# Nanobody variants against a BolA family transcriptional regulator

The target is a BolA family transcriptional regulator.

Target sequence: MTYAERMRHKLTEGLAPARLEIEDDSNRHHGHAGSHPSGETHFTVRVVSEKFRGLGRVARQRLVYGLLKDELTERVHALALETKAPGE

Starting nanobody, numbered sequentially along the chain: QLQLVESGGGLVQAGGSMRLSCAASRNIAYYNVGWHRQAPGKQRELVAKILADLLLYADSVKGRFTISRDNTKNTVYLQMNSLKVEDTAVYYCAAYSTDTKSIYWGQGTQVTVSS

Predicted complex (target, then binder):
Amino acid sequence: MTYAERMRHKLTEGLAPARLEIEDDSNRHHGHAGSHPSGETHFTVRVVSEKFRGLGRVARQRLVYGLLKDELTERVHALALETKAPGE
Amino acid sequence: QLQLVESGGGLVQAGGSMRLSCAASRNIAYYNVGWHRQAPGKQRELVAKILADLLLYADSVKGRFTISRDNTKNTVYLQMNSLKVEDTAVYYCAAYSTDTKSIYWGQGTQVTVSS
């Protein structure tokens, strides 16, 4: 399983998202500080989930980080997040 | 632009302790922060992160290193205890933007652990 596939599974299970986009940005950082020969160190995640309704920005981040803590420990250095409830 | 400046590195004997500091040029309360390191000829690797209120450590440093932050001083710390020769590296402070895909890196501070 790629790290992108692992993250997609965990976010789908934990957030039941209306929309989920996961972009691997690692090629833009290849050969730079923080890169890994296998890539998969830099991601952008855009997720729309009703589970974010009523939560502030930090609380939304905590939900995502908790779901992905293994990936964030093992490989993913940078994770840019866009978190929305439907209609935001 | 956010600037990060590491300090506190130097030469230390194995078994010793050292505390690294990272001063940020502006408020970092809403940034995730971390420390990475790069030994000669190696890839830069995670040492420790603070993600919101979650603390993550590389297995190689668990129980020996402690990351913390003081938001009133815009400073991130790494307390390193029971240092080993394999901890020798340049240590980099990082701040992770959640909005702009950016990682802000300091210039690094050398830590050299002698036997």
């Amino acid at each position: 399983m790629t790290y992108a596939e692992r993250m997609r599974h965990k976010l789908t299970e934990g957030l039941a998202p209306a929309r989920l986009e996961i972009e691997d940005d690692s090629n833009r950082h290849h050969g730079h500080a923080g890169s890994h020969p296998s890539g998969e160190t830099h991601f952008t995640v855009r997720v729309v989930s009703e589970k974010f309704r009523g939560l502030g920005r930090v609380a939304r981040q905590r939900l995502v980080y908790g779901l992905l803590k293994d990936e964030l420990t093992e490989r993913v250095h940078a994770l840019a997040l866009e978190t929305k409830a439907p209609g935001e | 632009q956010l600037q990060l400046v590491e300090s506190g590195g130097g030469l230390v004997q194995a078994g010793g302790s050292m505390r690294l500091s990272c001063a940020a040029s502006r408020n970092i309360a809403y940034y995730n922060v971390g420390w990475h390191r790069q030994a000669p000829g190696k890839q830069r690797e995670l040492v420790a992160k603070i993600l919101a209120d979650l603390l993550l450590y590389a297995d190689s440093v668990k129980g020996r290193f402690t990351i913390s932050r003081d938001n009133t001083k815009n400073t991130v710390y790494l307390q390193m205890n029971s240092l080993k020769v394999e901890d020798t590296a340049v240590y980099y402070c990082a701040a992770y933007s959640t909005d702009t895909k950016s990682i802000y890196w300091g210039q690094g501070t050398q830590v050299t652990v002698s036997s």

Everything said here about structures and binding comes from computed predictions, with nothing measured.

1. What does S97F do in the binder's CDR3, where Ser97 only grazes the target's Ala80? Computed binding stays about level, and the starting sequence remains the working design. Phe97 finds no lasting partner on the target, so the added ring seems to go unused.

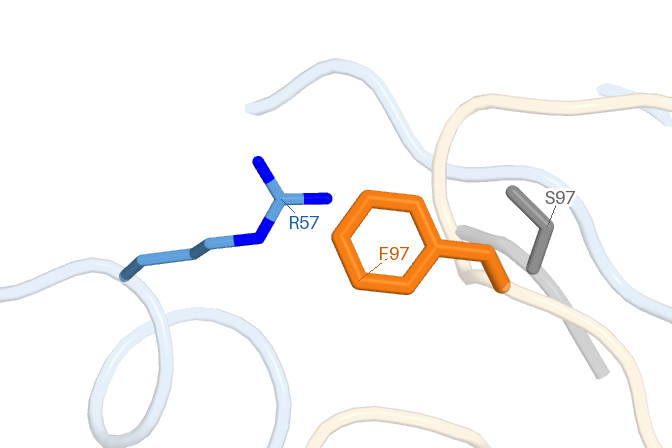
S97F beside target Arg57, with the old side chain in gray, the new one in orange and the target in blue. These views use one predicted model apiece and draw its polar contacts as dashes; some don't hold up in repeat predictions, and the text doesn't count them.

2. How do Y30N and T98P fare together? Tyr30 in CDR1 has no stable contact, while Thr98 in CDR3 hydrogen-bonds to target Arg57 and Gln61 and, backbone to backbone, to Leu81. Computed binding goes up, and both replacements are kept. Asn30 also lacks a stable contact. Pro98 keeps the backbone bond and rests against Gln61, and binder Gln43 gains a hydrogen bond to target His36. Proline may stiffen the loop in a useful shape, but neither replacement is tested alone.

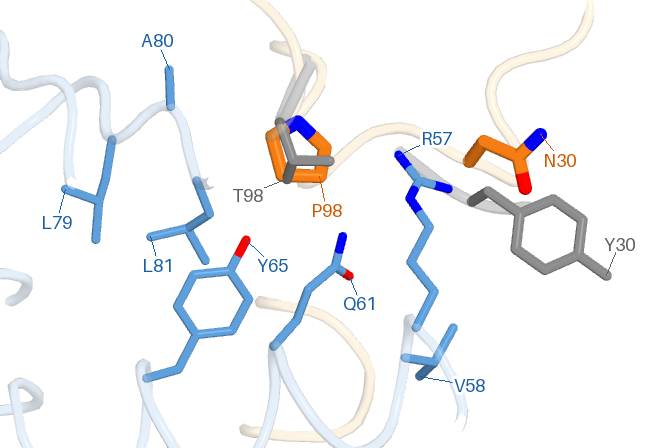
T98P and Y30N, with target residues including Arg57, Gln61 and Leu81.

3. What comes of K101Y, given that Lys101 in CDR3 forms a salt bridge with target Asp25 but lies near the like-charged Arg28? The score hardly moves, so lysine stays. Tyr101 lies against target Asp25 and His29, binder Arg44 meets target Gly34, and binder Asn32 stops packing against target Tyr65. The gains and losses may roughly cancel.

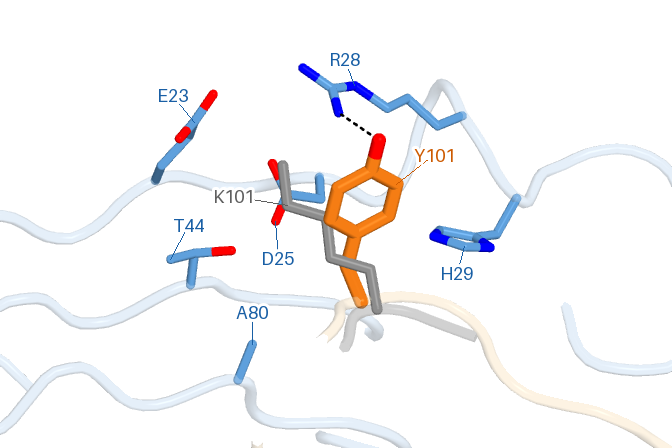
K101Y near target Asp25, Arg28 and His29.

4. Thr100 in CDR3 only brushes the target's Ala80, so what happens with T100W? The variant is predicted to bind far more weakly and is set aside. It cannot be placed reliably on the target, which leaves no new contacts to read. The bulky indole may crowd the interface or distort the loop.

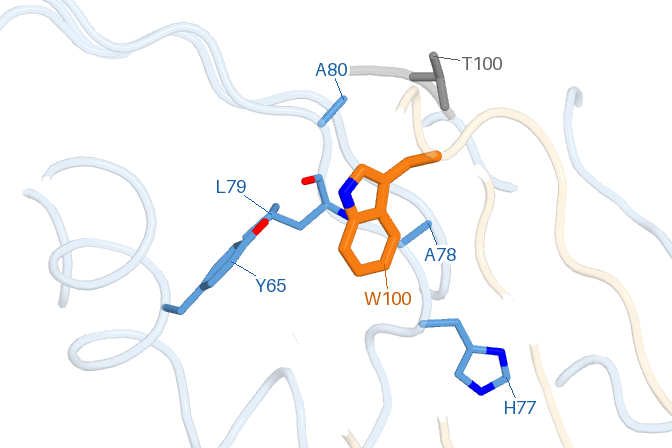
T100W with target Tyr65 and His77 through Ala80.

5. What is the effect of Y96K, where Tyr96 in CDR3 sits against target Ala78? Computed binding goes down sharply, and tyrosine is retained. No dependable binding arrangement emerges. A flexible, charged lysine is probably a poor substitute for a ring covering a small nonpolar side chain.

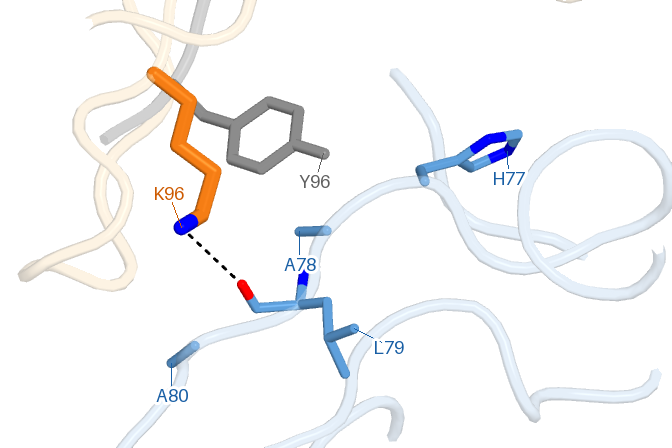
Y96K beside target His77, Ala78, Leu79 and Ala80.

6. How does the design respond to N32V in CDR1? Asn32 both touches and hydrogen-bonds to target Tyr65. The variant is far inferior by the score and is dropped. Its position on the target is uncertain, but valine's side chain cannot form that hydrogen bond, which suggests the polar contact matters.

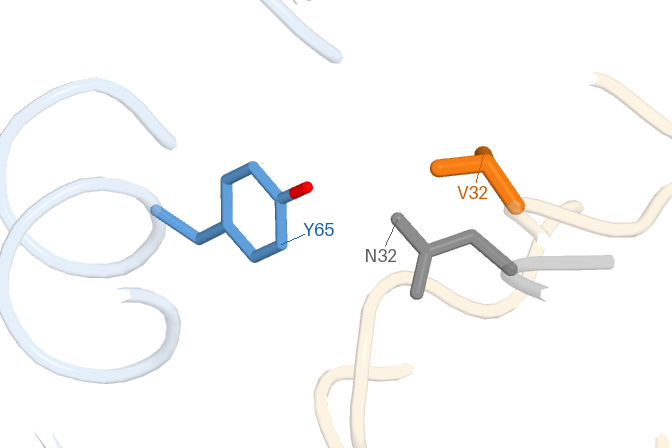
N32V next to target Tyr65.

7. What follows from pairing D99Q with T100I in CDR3? Asp99 makes a salt bridge with target Arg57, and Thr100 skims Ala80. Predicted binding is essentially unchanged, and neither replacement is kept. Gln99 only grazes target Arg57 and Gln61, Ile100 has no regular partner, and binder Asn32 loses its packing with target Tyr65. The salt bridge appears dispensable, at least in this pairing.

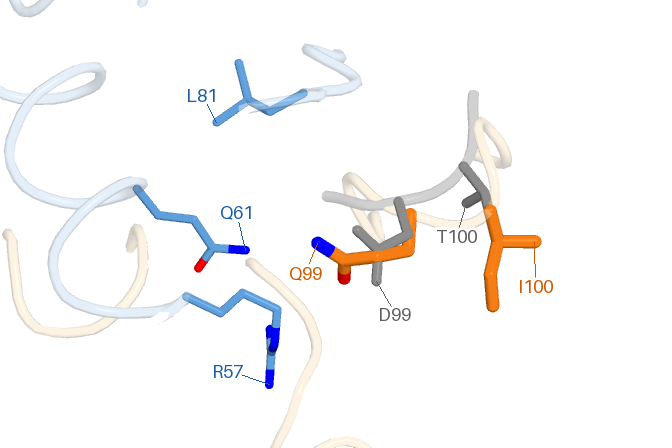
D99Q and T100I with target Arg57, Gln61 and Leu81.

8. Ala52 in CDR2 rests against target Tyr65, so what does A52V bring? This variant is predicted to bind more tightly and becomes the working design. Val52 keeps the Tyr65 contact and also reaches Val58 and Arg62 on the same target helix. Its extra methyl groups probably fill space that alanine leaves empty.

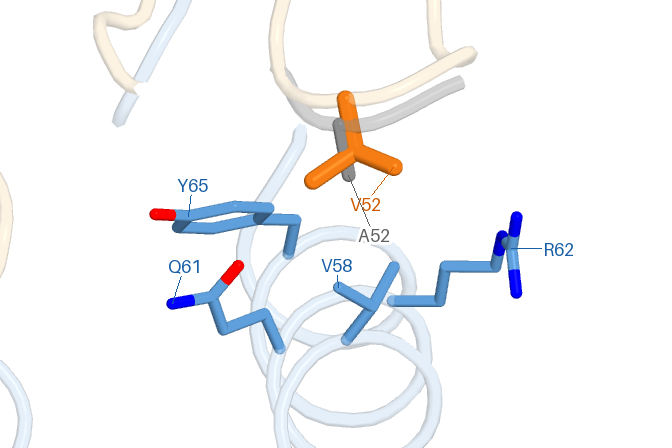
A52V among target Val58, Gln61, Arg62 and Tyr65.

9. What if D99E lengthens the CDR3 acid that pairs with target Arg57? Computed binding holds about steady, and aspartate remains. Glu99 preserves the salt bridge and lies against Arg57, while binder Tyr96 gains contact with target Ala78. The position seems to accommodate either length.

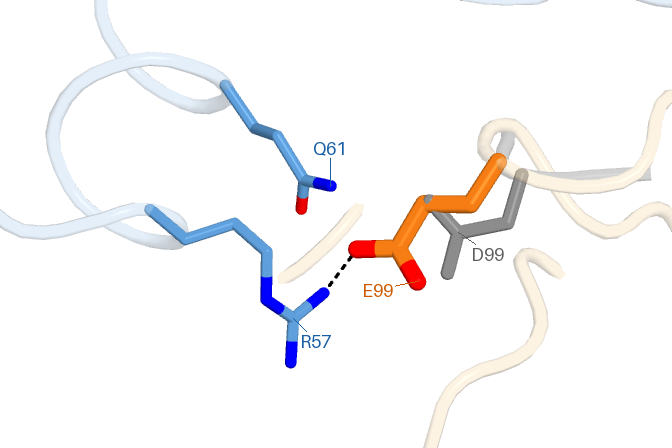
D99E beside target Arg57 and Gln61.

10. How does L51E turn out in CDR2, where Leu51 nestles against target Tyr65 and Leu72? Computed binding drops steeply, so leucine stays. The variant has no trustworthy placement on the target. The likely cost is that of pulling a charged group out of water and onto a hydrophobic patch.

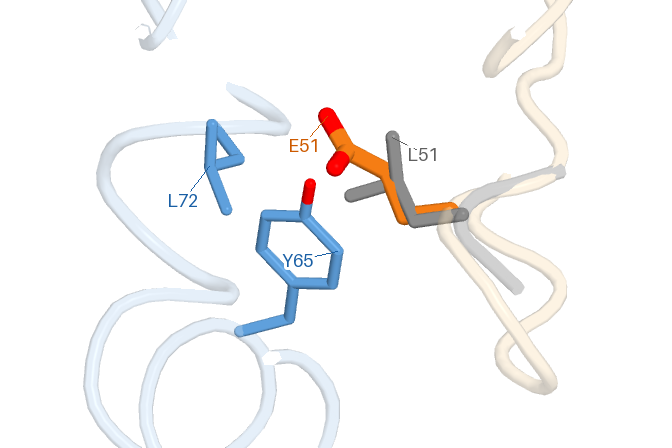
L51E laid onto the earlier design's pose, with target Tyr65 and Leu72.

11. What do Y96W and I103H do together in CDR3? In the working design, Tyr96 leans on target His77, and Ile103 lightly touches His42 and His77. The pair is superior by the score and is carried forward. Trp96 covers target His77 and Ala78 and hydrogen-bonds to the His77 backbone, while His103 only skims His42. Binder Lys49 and Trp105 gain packing with target Leu72 and His77, respectively. The indole's broad face and NH donor offer a plausible explanation, though this step does not separate the replacements.

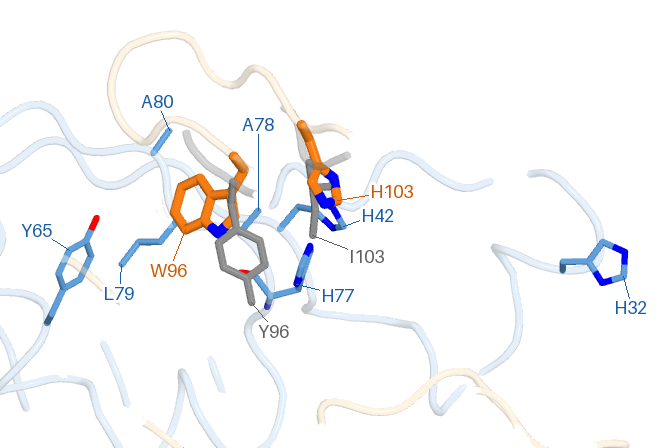
Y96W and I103H, with target residues including His42, His77 and Ala78.

12. Where does combining L51V with W96F lead? Leu51 contacts target Tyr65 and Leu72, and Trp96 engages His77 and Ala78. Predicted binding is much the same, and neither replacement is adopted. Val51 touches only Tyr65, while Phe96 gives up the hydrogen bond and lies along target Ala78, Leu79 and Ala80. Binder Val52 shifts from target Val58 to Gln61, and binder Leu56 and Asp99 gain contacts with target Lys69 and Gln61, respectively. These additions may offset the losses.

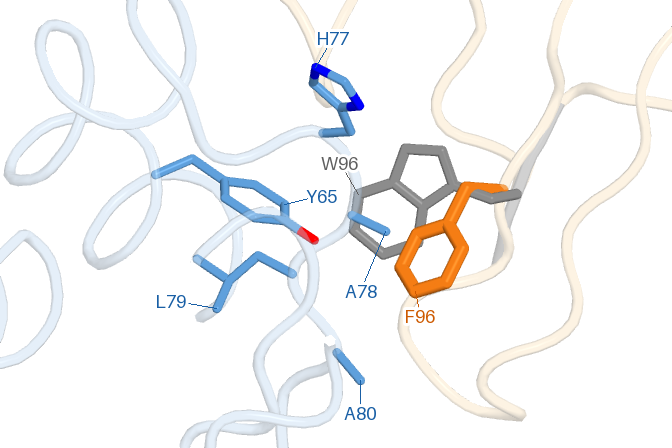
W96F with target Tyr65 and His77 through Ala80.

13. What about L51V alone, shortening the side chain that meets target Tyr65 and Leu72? By the score it is about even, and Leu51 is retained. Val51 again keeps only Tyr65. Binder Val52 trades target Val58 for Gln61, Pro98 gains target Gln61 and Tyr65, and Lys101 loses its hydrogen bond to target Thr44 and its contact with Ala80. Reaching Leu72 from position 51 appears optional.

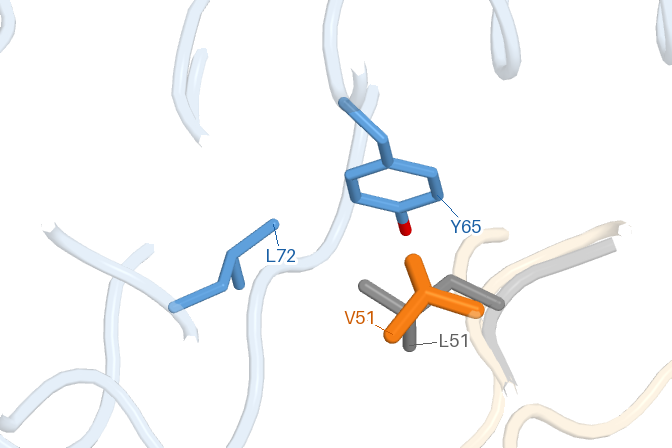
L51V beside target Tyr65 and Leu72.

14. What results from K49S with D53S in CDR2? Lys49 hydrogen-bonds to the target backbone at Leu72 and Val76, and Asp53 forms a salt bridge with target Arg62. Much weaker binding is predicted, and both are discarded. Ser49 has no lasting contact, whereas Ser53 still hydrogen-bonds to Arg62. Binder Leu56 gains target Lys69, and Val52 loses target Val58. The loss of lysine's reach, of aspartate's charge or of both could be responsible.

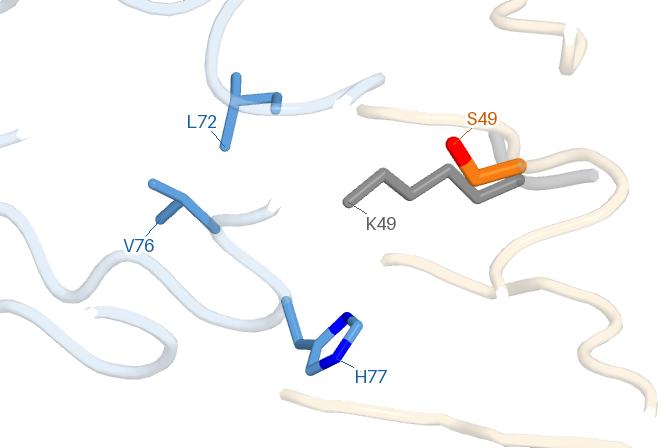
K49S near target Leu72, Val76 and His77.

15. Pro98 in CDR3 shares a backbone hydrogen bond with target Leu81, so how does P98L fare? Computed binding goes down a long way, and proline stays. Leu98 settles against target Gln61 and Tyr65, but the backbone bond is gone. Binder Lys101 also nears the like-charged target Arg28, and Val52 loses target Val58. Side-chain packing apparently cannot make up for a loop shape that pairs with the target strand.

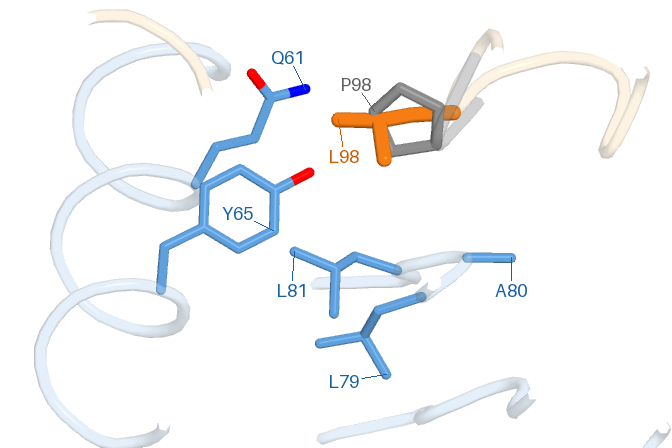
P98L with target residues including Gln61, Tyr65 and Leu81.

16. What happens when K49F alone replaces the lysine bonded to the backbone of target Leu72 and Val76? The result is far inferior by the score and is not kept. Phe49 makes no stable contact, and packing with target Thr73, Val58 and Ala80 is lost elsewhere. Binder Trp96 gains target Tyr65, while Lys101 pairs with target Glu23 but approaches Arg28. Like serine, phenylalanine cannot deliver an amino group to those backbone carbonyls, which probably explains the drop.

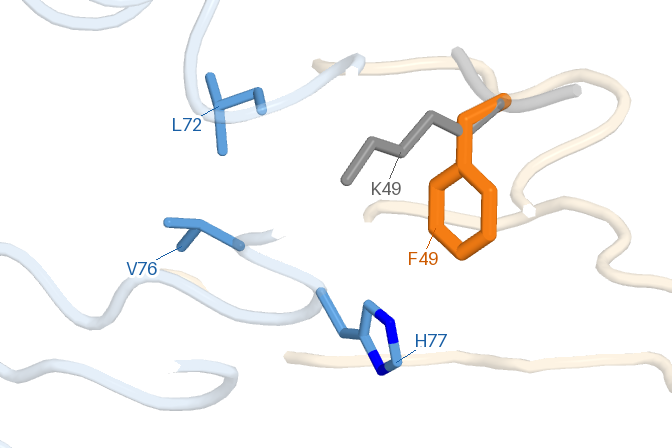
K49F near target Leu72, Val76 and His77.

17. What does H103E change in CDR3, where His103 makes only glancing contact with target His42? Computed binding goes up, and the replacement joins the working design. Glu103 rests against His42 and hydrogen-bonds to both it and target His77, while binder Leu56 gains target Lys69. A carboxylate can accept hydrogen bonds from histidine rings, which likely suits this site better than the loose contacts of isoleucine or histidine.

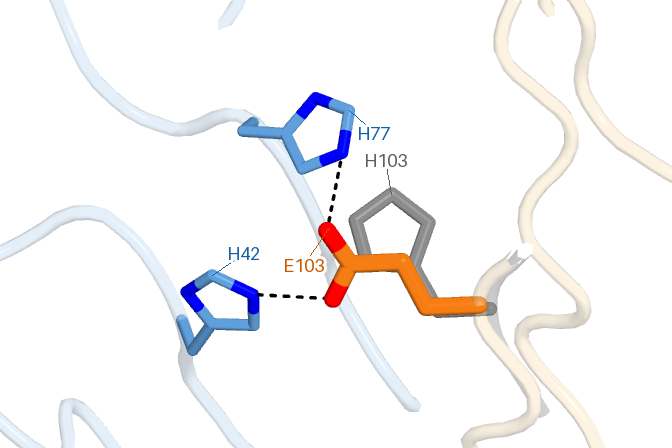
H103E with target His42 and His77.

18. How does L51T play out at the CDR2 contact with target Tyr65 and Leu72? The variant is expected to bind far more weakly, so leucine remains. Thr51 touches only Tyr65, binder Val52 loses target Val58, and Pro98 and Asp99 gain contacts with target Tyr65 and Gln61, respectively. The contacts alone do not explain the drop, since the similarly sized valine tolerates the same losses. Threonine's polar hydroxyl in a hydrophobic setting is the likelier cause.

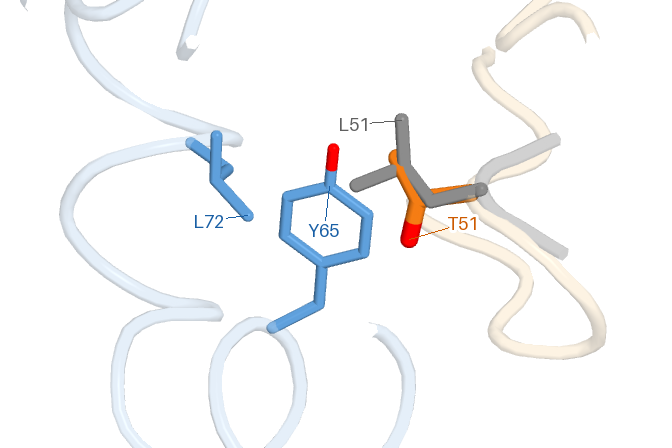
L51T beside target Tyr65 and Leu72.

19. What is the outcome of D53V with E103Q? Asp53 pairs with target Arg62, and Glu103 hydrogen-bonds to target His42 and His77. Computed binding falls heavily, and the working design stands. No reliable complex is predicted. Each replacement removes a negative charge from a polar contact, but their shares of the loss cannot be separated.

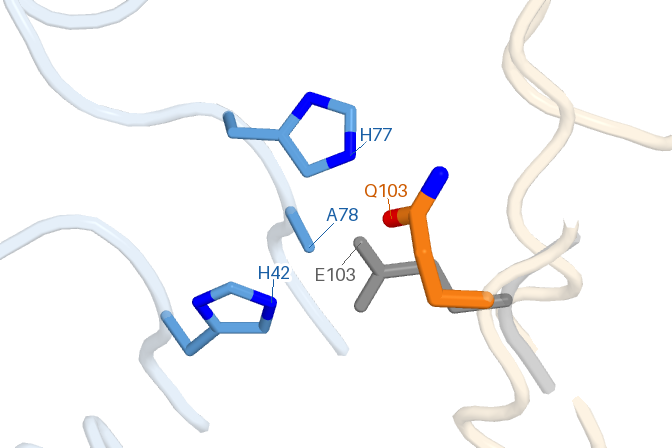
E103Q laid onto the earlier design's pose, with target His42, His77 and Ala78.

The best design overall is the one from step 17, which is far superior to the start by the score. Relative to the start, it carries Y30N, A52V, Y96W, T98P and I103E.

Final sequence: QLQLVESGGGLVQAGGSMRLSCAASRNIANYNVGWHRQAPGKQRELVAKILVDLLLYADSVKGRFTISRDNTKNTVYLQMNSLKVEDTAVYYCAAWSPDTKSEYWGQGTQVTVSS

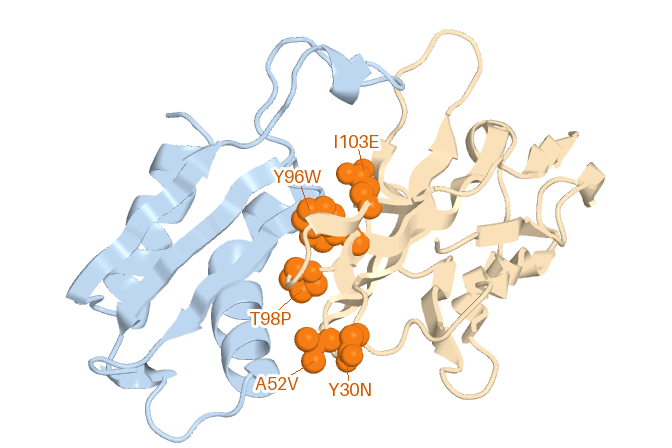
The whole final complex, with the target in pale blue, the binder in pale orange and the side chains that differ from the start as orange spheres.

What does this target want from a binder? Along its helices, the predictions favor nonpolar packing flanked by specific polar contacts. Binder position 51 suits leucine or valine against target Tyr65, and position 52 suits valine, which extends toward target Val58. The predictions also favor keeping Asn32 for its hydrogen bond to Tyr65 and Lys49 for its reach to the target backbone at Leu72 and Val76. Asp53 complements target Arg62, although its importance is never tested alone.

Along the target's strands, the predictions favor an aromatic residue at binder position 96 over target Ala78, proline at 98 with its backbone bonded to target Leu81, and glutamate at 103 facing target His42 and His77. Binder positions 97, 99 and 101 tolerate the replacements tried, without clear gain. The predictions argue against polar or charged residues at 51, phenylalanine at 49, valine at 32, lysine at 96, leucine at 98 and the bulk of tryptophan at 100.